Target, a DUF469 family protein: MANPKMKRRLRKKLYLDDFAVLGFDFSCEIDSNSELDVDGFFDGLIQLIESRNLLIGGVGTETEFSGFITSNERYSSATDEDREALKSWFDSVKGLDNIKVEPLCDAHYGY

Starting nanobody binder (numbered sequentially, not by an antibody scheme): DVQLQASGGGSVQAGGSLRLSCVASQNNFIIRISGWYRQVPGSQRERVALIIQILPLYAGSVEGRFTISRDNAKNSIYLQMNNLKPEDSAVYYCRAYFDQPYWGQGTQVTVSS

The two are predicted to dock like this:
Amino acid sequence: MANPKMKRRLRKKLYLDDFAVLGFDFSCEIDSNSELDVDGFFDGLIQLIESRNLLIGGVGTETEFSGFITSNERYSSATDEDREALKSWFDSVKGLDNIKVEPLCDAHYGY
Amino acid sequence: DVQLQASGGGSVQAGGSLRLSCVASQNNFIIRISGWYRQVPGSQRERVALIIQILPLYAGSVEGRFTISRDNAKNSIYLQMNNLKPEDSAVYYCRAYFDQPYWGQGTQVTVSS
Repeated sequence: MANPKMKRRLRKKLYLDDFAVLGFDFSCEIDSNSELDVDGFFDGLIQLIESRNLLIGGVGTETEFSGFITSNERYSSATDEDREALKSWFDSVKGLDNIKVEPLCDAHYGY
Repeated sequence: DVQLQASGGGSVQAGGSLRLSCVASQNNFIIRISGWYRQVPGSQRERVALIIQILPLYAGSVEGRFTISRDNAKNSIYLQMNNLKPEDSAVYYCRAYFDQPYWGQGTQVTVSS
């Protein structure tokens, strides 16, 4: 039987158990037929993200804009309040379709 | 006032590669969101690639062929362009945002068939 308890140092390195952190996925579509200032939208998005001390990353394309958001602090989680703020901000932007802001999940393992 | 200097353009055969560089003039300038845009004479400038903190985004026409990257220590962003096609020919511009948007001067990319 392997060691029944993983050492704290290893749990911290792997973001497990008491070092697990939460984030959330989001996605939307940028309507190419809208009058949306897309550069201004992204500039505004980064301001929101940084004002809440969040980090935006992941994989996406400009037309199906998507990503993952977590706290900008290593062992901190994004919160439901952060989710609600992002959702409200996206809802306020004319020219976005199919806005989805997913529930919190483990930022490193996806569950 | 921040100036962005784009470089690395040139002429290349279809299927070739080029790497564009864009350097900010101000020491310790922190690039928060940046990107590459291109323009063919008579057309609107189009976004090619963005990087938002650590999230890269690409135009569909370049996905899988181009890679954007950033090195804040060097005040620089880059665009690695692989498997170039004649339709990639354009003047390429870099744009960076910190407290306001800044634009570089263009660098010409010409891809021969």

All structures and binding outcomes described here were computed, not measured.

## Candidate 1

Together, the binder mutations p.Tyr58Phe, p.Arg95Tyr and p.Tyr97Leu appeared highly detrimental to predicted binding. In the starting design, CDR3 Arg95 formed a salt bridge with target Asp43, Tyr97 lay against target Asp43 and Ile46, and CDR2 Tyr58 only grazed the target. The candidate could not be placed reliably. Losing the salt bridge was a plausible cause, but the mutations were not separated. The starting design remained the parent, the best design so far.

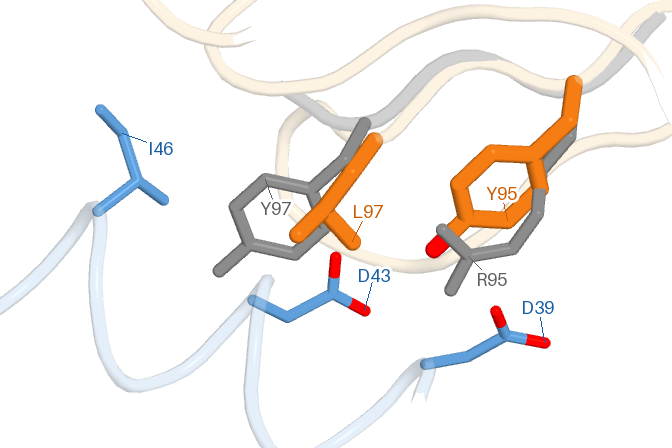
Binder p.Tyr97Leu and p.Arg95Tyr overlaid on the parent's pose, with old side chains gray, new ones orange, and target Asp39, Asp43 and Ile46 blue. In every panel, a dashed line is a polar contact in that particular model; only those that persist from model to model count as bonds in the text.

## Candidate 2

With p.Leu50Ser, p.Leu55Phe and p.Tyr97Trp, the binder was predicted to hold the target far more loosely. Binder Leu50 had covered target Phe42, and binder Leu55 had rested along the target's Ile56–Val59 strand. No dependable binding mode emerged. Removing one hydrophobic contact while enlarging two side chains may have spoiled the fit, and the set was dropped.

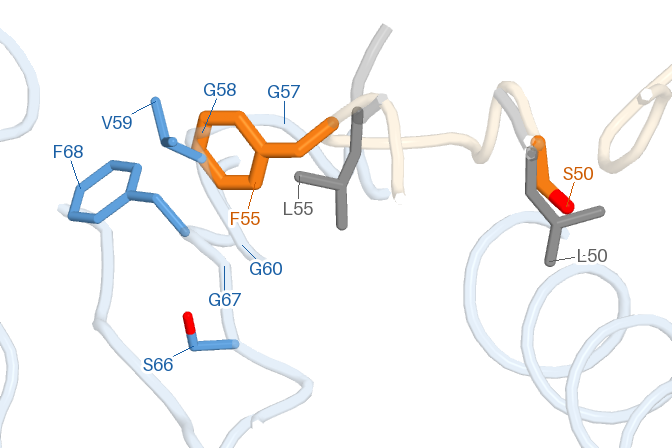
Binder p.Leu55Phe and p.Leu50Ser overlaid on the parent's pose, near target Gly57–Gly60 and Ser66–Phe68.

## Candidate 3

Predicted affinity following p.Ile33Tyr turned out lower. In CDR1, isoleucine had touched target Phe42. Tyrosine kept that contact, reached target Ile46 and hydrogen-bonded to target Asp43, but binder Ile52 lost contact with target Phe65. The larger ring may have gained its contacts at the expense of neighbouring packing, and it was not kept.

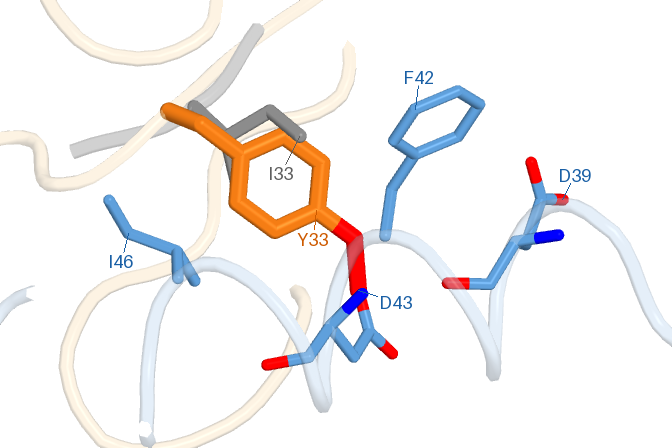
Binder p.Ile33Tyr with target Asp39, Phe42, Asp43 and Ile46.

## Candidate 4

The modelled complex bearing p.Leu55His was likely looser than the parent's. This CDR2 leucine had lain across target Ile56–Val59 and Phe65, whereas the histidine candidate had no trustworthy placement. A polar ring probably suited this surface of glycines and hydrophobic side chains poorly. Leucine was retained.

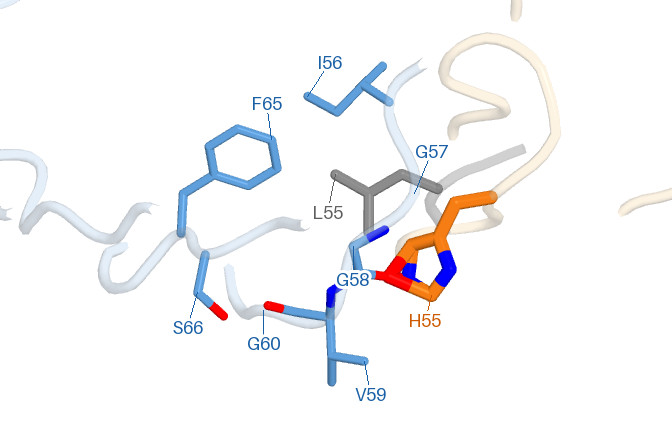
Binder p.Leu55His with target Ile56–Gly60, Phe65 and Ser66.

## Candidate 5

The mutation p.Arg32Glu appeared strongly detrimental to computed binding. The CDR1 arginine had formed a salt bridge with target Glu50, and after the charge reversal the binder's position was uncertain. Glutamate presumably replaced attraction with repulsion between two carboxylates. The parent was unchanged.

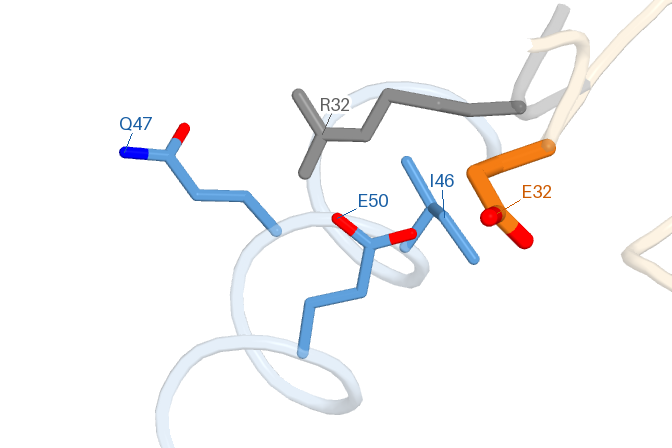
Binder p.Arg32Glu overlaid on the parent's pose, near target Ile46, Gln47 and Glu50.

## Candidate 6

As for p.Leu57Lys, the binder was expected to bind much more loosely. The CDR2 leucine had contacted target Phe42, Gly60, Thr61 and Phe65. No reliable arrangement was found for lysine, whose charge would probably be costly to bury against aromatic rings without an acidic partner. The mutation was discarded.

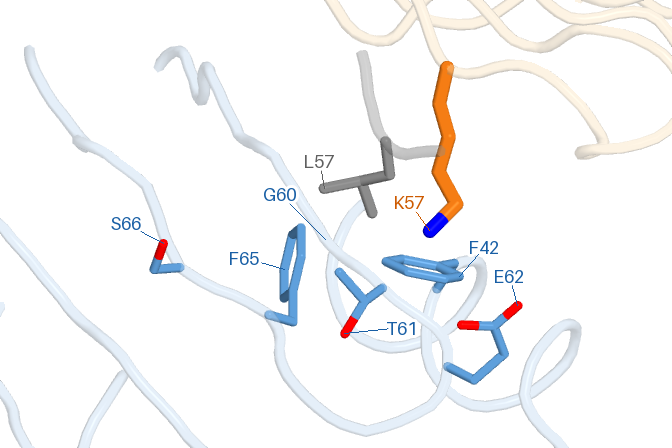
Binder p.Leu57Lys with target Phe42, Gly60–Glu62 and Phe65.

## Candidate 7

Computed affinity following p.Ile54Thr was essentially unchanged. The CDR2 isoleucine had leaned on target Leu55 and Gly57, while threonine instead made a hydrogen bond to the backbone of target Ile56. The even exchange suggested that this position did not need a hydrophobic side chain. The parent kept isoleucine.

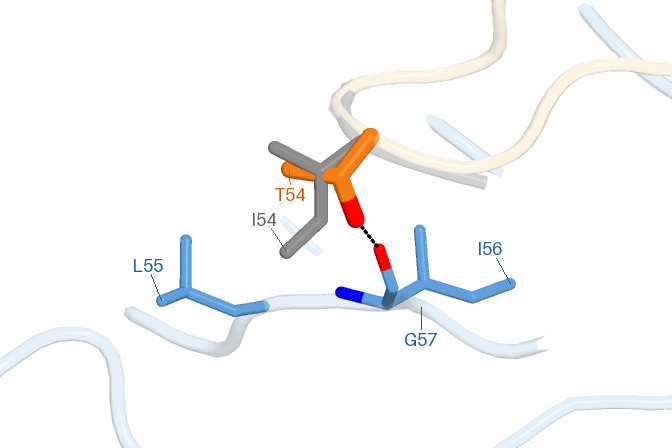
Binder p.Ile54Thr with target Leu55, Ile56 and Gly57.

## Candidate 8

The predicted complex with p.Ile52Phe was likely far looser than the parent's. The CDR2 isoleucine had nestled against target Phe42 and Phe65, and the candidate yielded no credible binding geometry. Since phenylalanine is also hydrophobic, its bulk and rigidity were the likelier problem. It was not adopted.

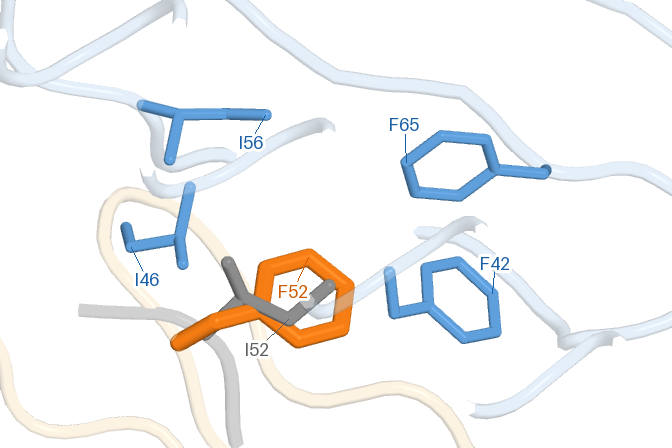
Binder p.Ile52Phe overlaid on the parent's pose, near target Phe42, Ile46, Ile56 and Phe65.

## Candidate 9

The combination of p.Ile33Tyr, p.Leu55Thr and p.Arg95His appeared detrimental to modelled binding. The original residues had engaged the target's Phe42, Ile56–Val59 strand and Asp43, respectively, and the new contacts could not be established. Tyrosine had already been unfavourable alone. Threonine offered less nonpolar surface and histidine is mostly uncharged, but their shares were unknown. None was carried forward.

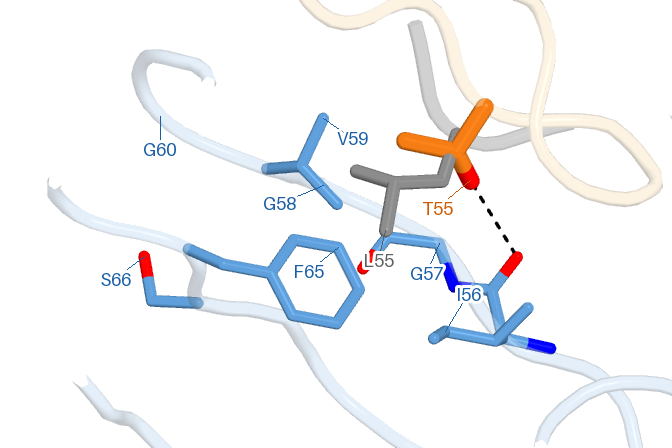
Binder p.Leu55Thr with target Ile56–Gly60, Phe65 and Ser66.

## Candidate 10

Carrying p.Ile33Ser, p.Ile54Ser and p.Leu55Lys, the binder was predicted to bind far more loosely. Aliphatic side chains that had met target Phe42, Leu55–Val59 and Phe65 became polar or charged, and no convincing complex resulted. The combined loss of hydrophobic surface was a likely cause, though no single mutation could be blamed. The parent stood.

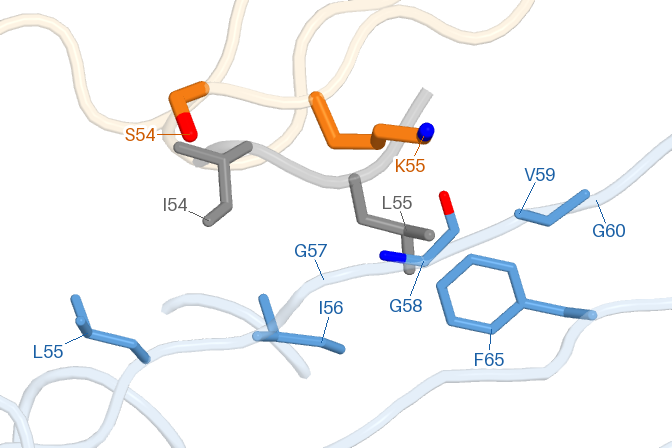
Binder p.Leu55Lys and p.Ile54Ser with target Leu55–Gly60 and Phe65.

## Candidate 11

Predicted affinity following p.Arg32Lys, p.Ile33Val and p.Ile52Leu turned out higher. Binder Lys32 preserved the salt bridge to target Glu50 and added contact with Ile46, while binder Val33 shifted from target Phe42 to Ile46. Binder Leu52 kept target Phe42 and exchanged Phe65 for Leu45, Ile46 and Ile56.

Main-chain hydrogen bonds also appeared, joining binder Ile54 to target Ile56 and Gly58, and binder Tyr58 to target Gly60. These conservative changes may have let CDR2 settle along the target strand, although none could be credited alone. All three were carried into the new parent.

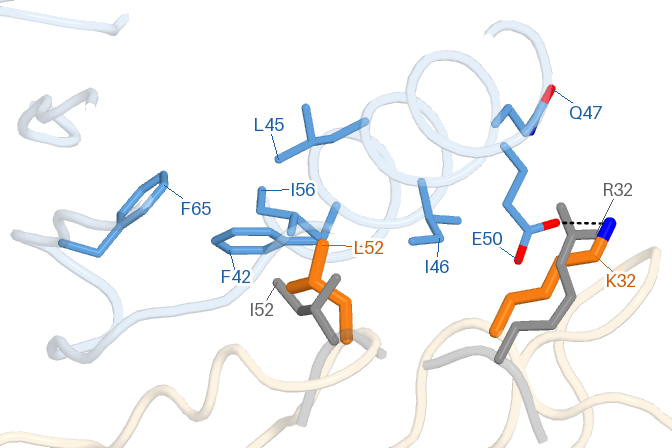
Binder p.Ile52Leu and p.Arg32Lys with target Phe42, Leu45, Ile46, Glu50, Ile56 and Phe65.

## Candidate 12

The computed complex bearing p.Leu55Phe was likely looser than the new parent's. Phenylalanine retained leucine's contacts and also reached target Phe26 and Gly67. However, binder Ile54 lost its contact with target Leu55 and its main-chain hydrogen bonds to target Ile56 and Gly58. The ring may have wedged the paired strands apart, and leucine stayed.

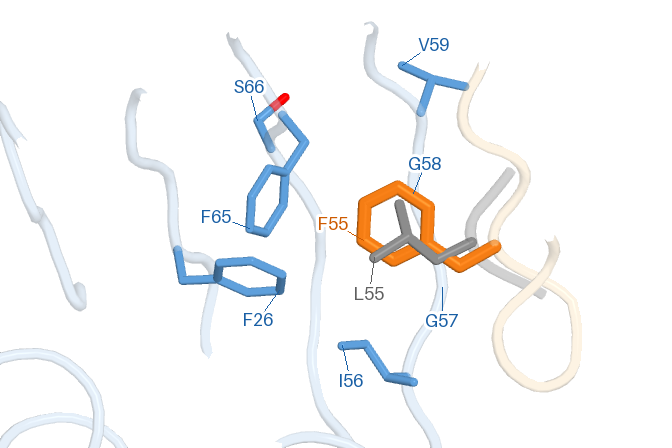
Binder p.Leu55Phe with target Phe26, Ile56–Val59 and Phe65.

## Candidate 13

The mutation p.Ile54Glu appeared highly beneficial to predicted binding. Glutamate kept the CDR2 main-chain bonds to target Ile56 and Gly58 but gave up isoleucine's packing against target Leu55 and Gly57. Binder Leu52 also lost target Ile56, and binder Gln53 lost a hydrogen bond to the backbone of target Leu54. These contacts did not explain the gain, which might have reflected better solvation or longer-range electrostatics. This candidate became the parent.

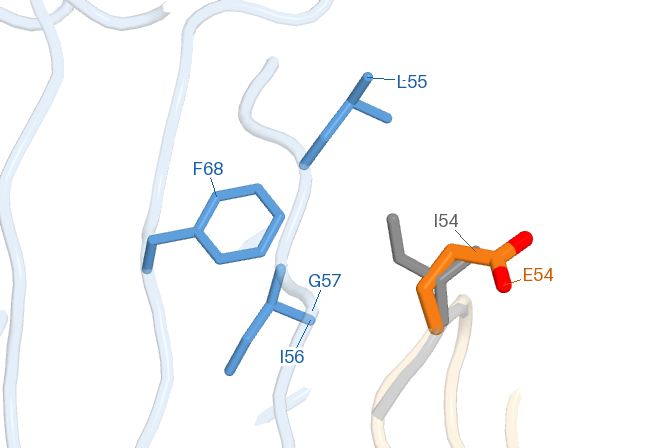
Binder p.Ile54Glu with target Leu55, Ile56, Gly57 and Phe68.

## Candidate 14

With p.Leu52Gln, p.Glu54Tyr and p.Arg95Lys, the binder was expected to hold the target much more loosely. Its placement was unresolved. The set put a polar amide where leucine had met target Phe42, Leu45 and Ile46, removed the favourable glutamate, and altered the partner of target Asp43. Any of these could have contributed, and all were rejected.

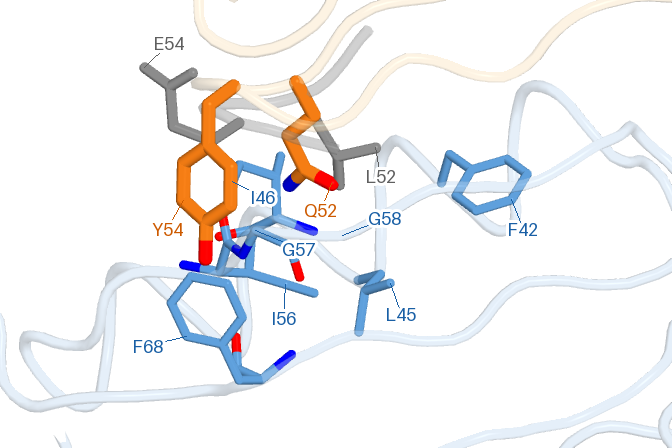
Binder p.Leu52Gln and p.Glu54Tyr overlaid on the parent's pose, near target Phe42, Leu45, Ile46 and Ile56–Gly58.

## Candidate 15

Modelled affinity following p.Tyr97Leu came out about the same. In this parent, the CDR3 tyrosine touched target Asp43, Ile46 and Gln47 and hydrogen-bonded to Gln47. Leucine touched only Asp43, which suggested that the ring's additional contacts contributed little overall. Tyrosine remained in the parent.

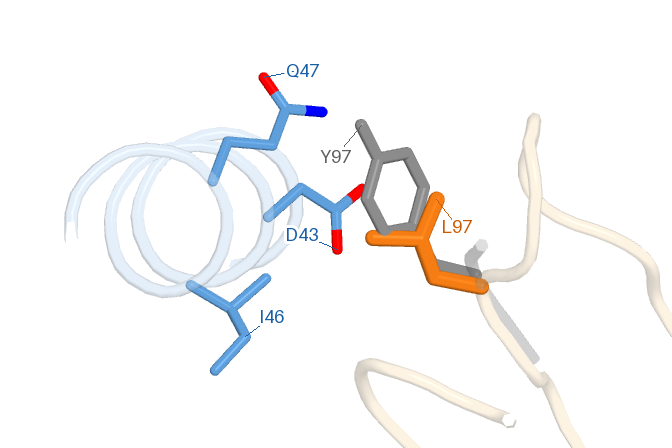
Binder p.Tyr97Leu with target Asp43, Ile46 and Gln47.

## Candidate 16

The predicted complex bearing p.Tyr97Arg was likely much looser than the parent's. Arginine formed a salt bridge with target Asp43 but lost Ile46 and Gln47, while binder Leu57 gained contact with target Glu62. Leucine at position 97 had shed the same contacts harmlessly, so their loss was not a sufficient explanation. Another positive charge may have been unfavourable where binder Arg95 already paired with target Asp43. The mutation was dropped.

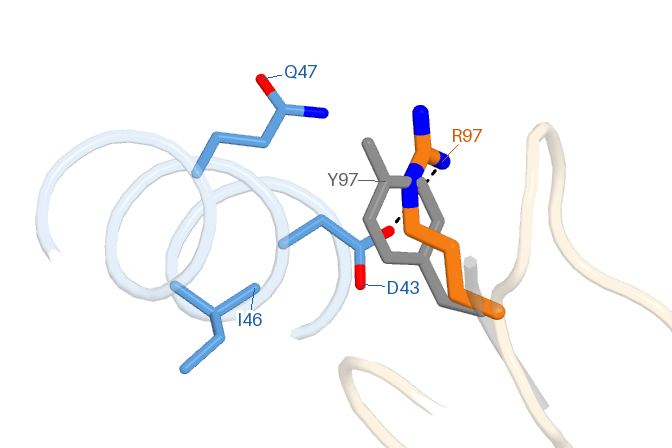
Binder p.Tyr97Arg with target Asp43, Ile46 and Gln47.

## Candidate 17

The mutation p.Gln53Met appeared detrimental to computed binding. Methionine added contacts with target Ile49 and Glu50 but lacked the CDR2 glutamine's hydrogen bond to the backbone of target Ile56. Binder Glu54 also lost its bond to target Gly58, binder Lys32 left target Ile46, and binder Leu52 traded target Leu45 for Phe65. The amide probably helped keep the loop aligned, and glutamine was retained.

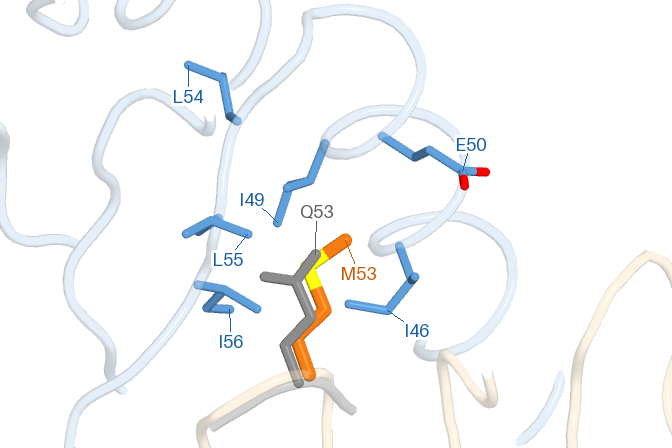
Binder p.Gln53Met with target Ile46, Ile49, Glu50 and Leu54–Ile56.

## Candidate 18

As for p.Leu50Lys, p.Arg95Leu and p.Tyr97Phe, the binder was predicted to bind far more loosely. No well-defined complex was obtained. The set placed a charge where leucine had covered target Phe42 and removed the groups that had bonded to target Asp43 and Gln47. Given the tolerance of leucine at binder position 97, the other two mutations were likelier causes, though neither was isolated. The parent was kept.

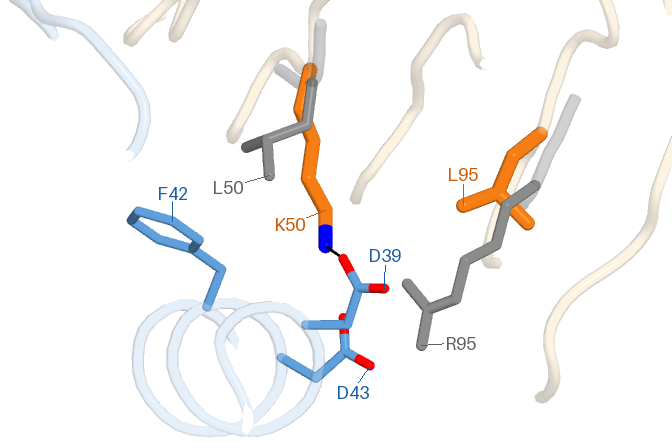
Binder p.Leu50Lys and p.Arg95Leu with target Asp39, Phe42 and Asp43.

## Candidate 19

Predicted affinity following p.Pro56Thr turned out higher. The CDR2 proline had made a main-chain hydrogen bond with target Gly60. Threonine kept it and also bonded to the backbone of target Gly58, while binder Leu57 lost contact with target Thr61. Proline has no backbone NH to donate, so replacing it probably filled a gap in the strand pairing. The mutation was carried forward.

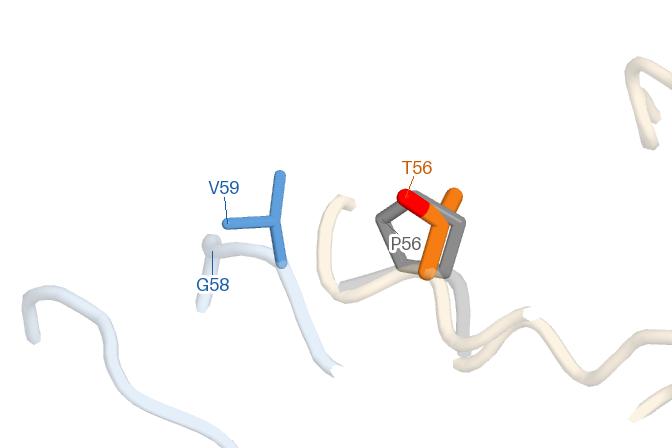
Binder p.Pro56Thr with target Gly58 and Val59.

## What the predictions favoured

Candidate 19 was the best design overall, combining p.Arg32Lys, p.Ile33Val, p.Ile52Leu, p.Ile54Glu and p.Pro56Thr. It was predicted to bind far better than the starting design, and its interface was modelled with confidence.

Final sequence: DVQLQASGGGSVQAGGSLRLSCVASQNNFIIKVSGWYRQVPGSQRERVALILQELTLYAGSVEGRFTISRDNAKNSIYLQMNNLKPEDSAVYYCRAYFDQPYWGQGTQVTVSS

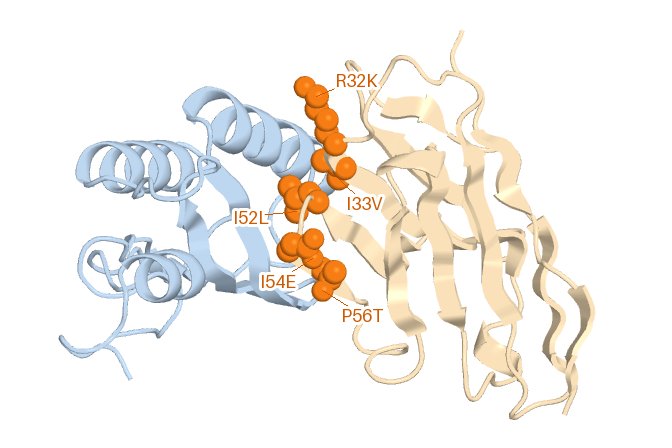
The whole final complex, with the target pale blue, the binder pale orange, and side chains that differ from the start as orange spheres.

The predictions favoured a CDR2 that paired, backbone to backbone, with target Ile56, Gly58 and Gly60. Binder Glu54, Thr56 and Tyr58 made this pairing, supported by the amide of Gln53. Glutamate was much preferred to isoleucine at binder position 54, for reasons the contacts left open, and position 56 seemed to benefit from a free backbone NH.

Beside the paired strands, the models favoured moderately sized aliphatic side chains. Binder Val33 and the leucines at 50, 52, 55 and 57 together covered target Phe42, Leu45, Ile46, Val59 and Phe65. The target's acidic helix was met by positive or polar partners: binder Lys32 at target Glu50, binder Arg95 at target Asp43, and the unvaried framework residues Arg47 and Tyr37 at target Asp39. Binder position 97 accepted either tyrosine or leucine.

On the binder, the predictions disfavoured the aromatic rings tried at 33, 52 and 55, a negative charge at 32, a positive charge at 57 or 97, and methionine in place of the amide at 53. Extra side-chain contacts did not improve predicted binding when they came at the cost of the backbone pairing.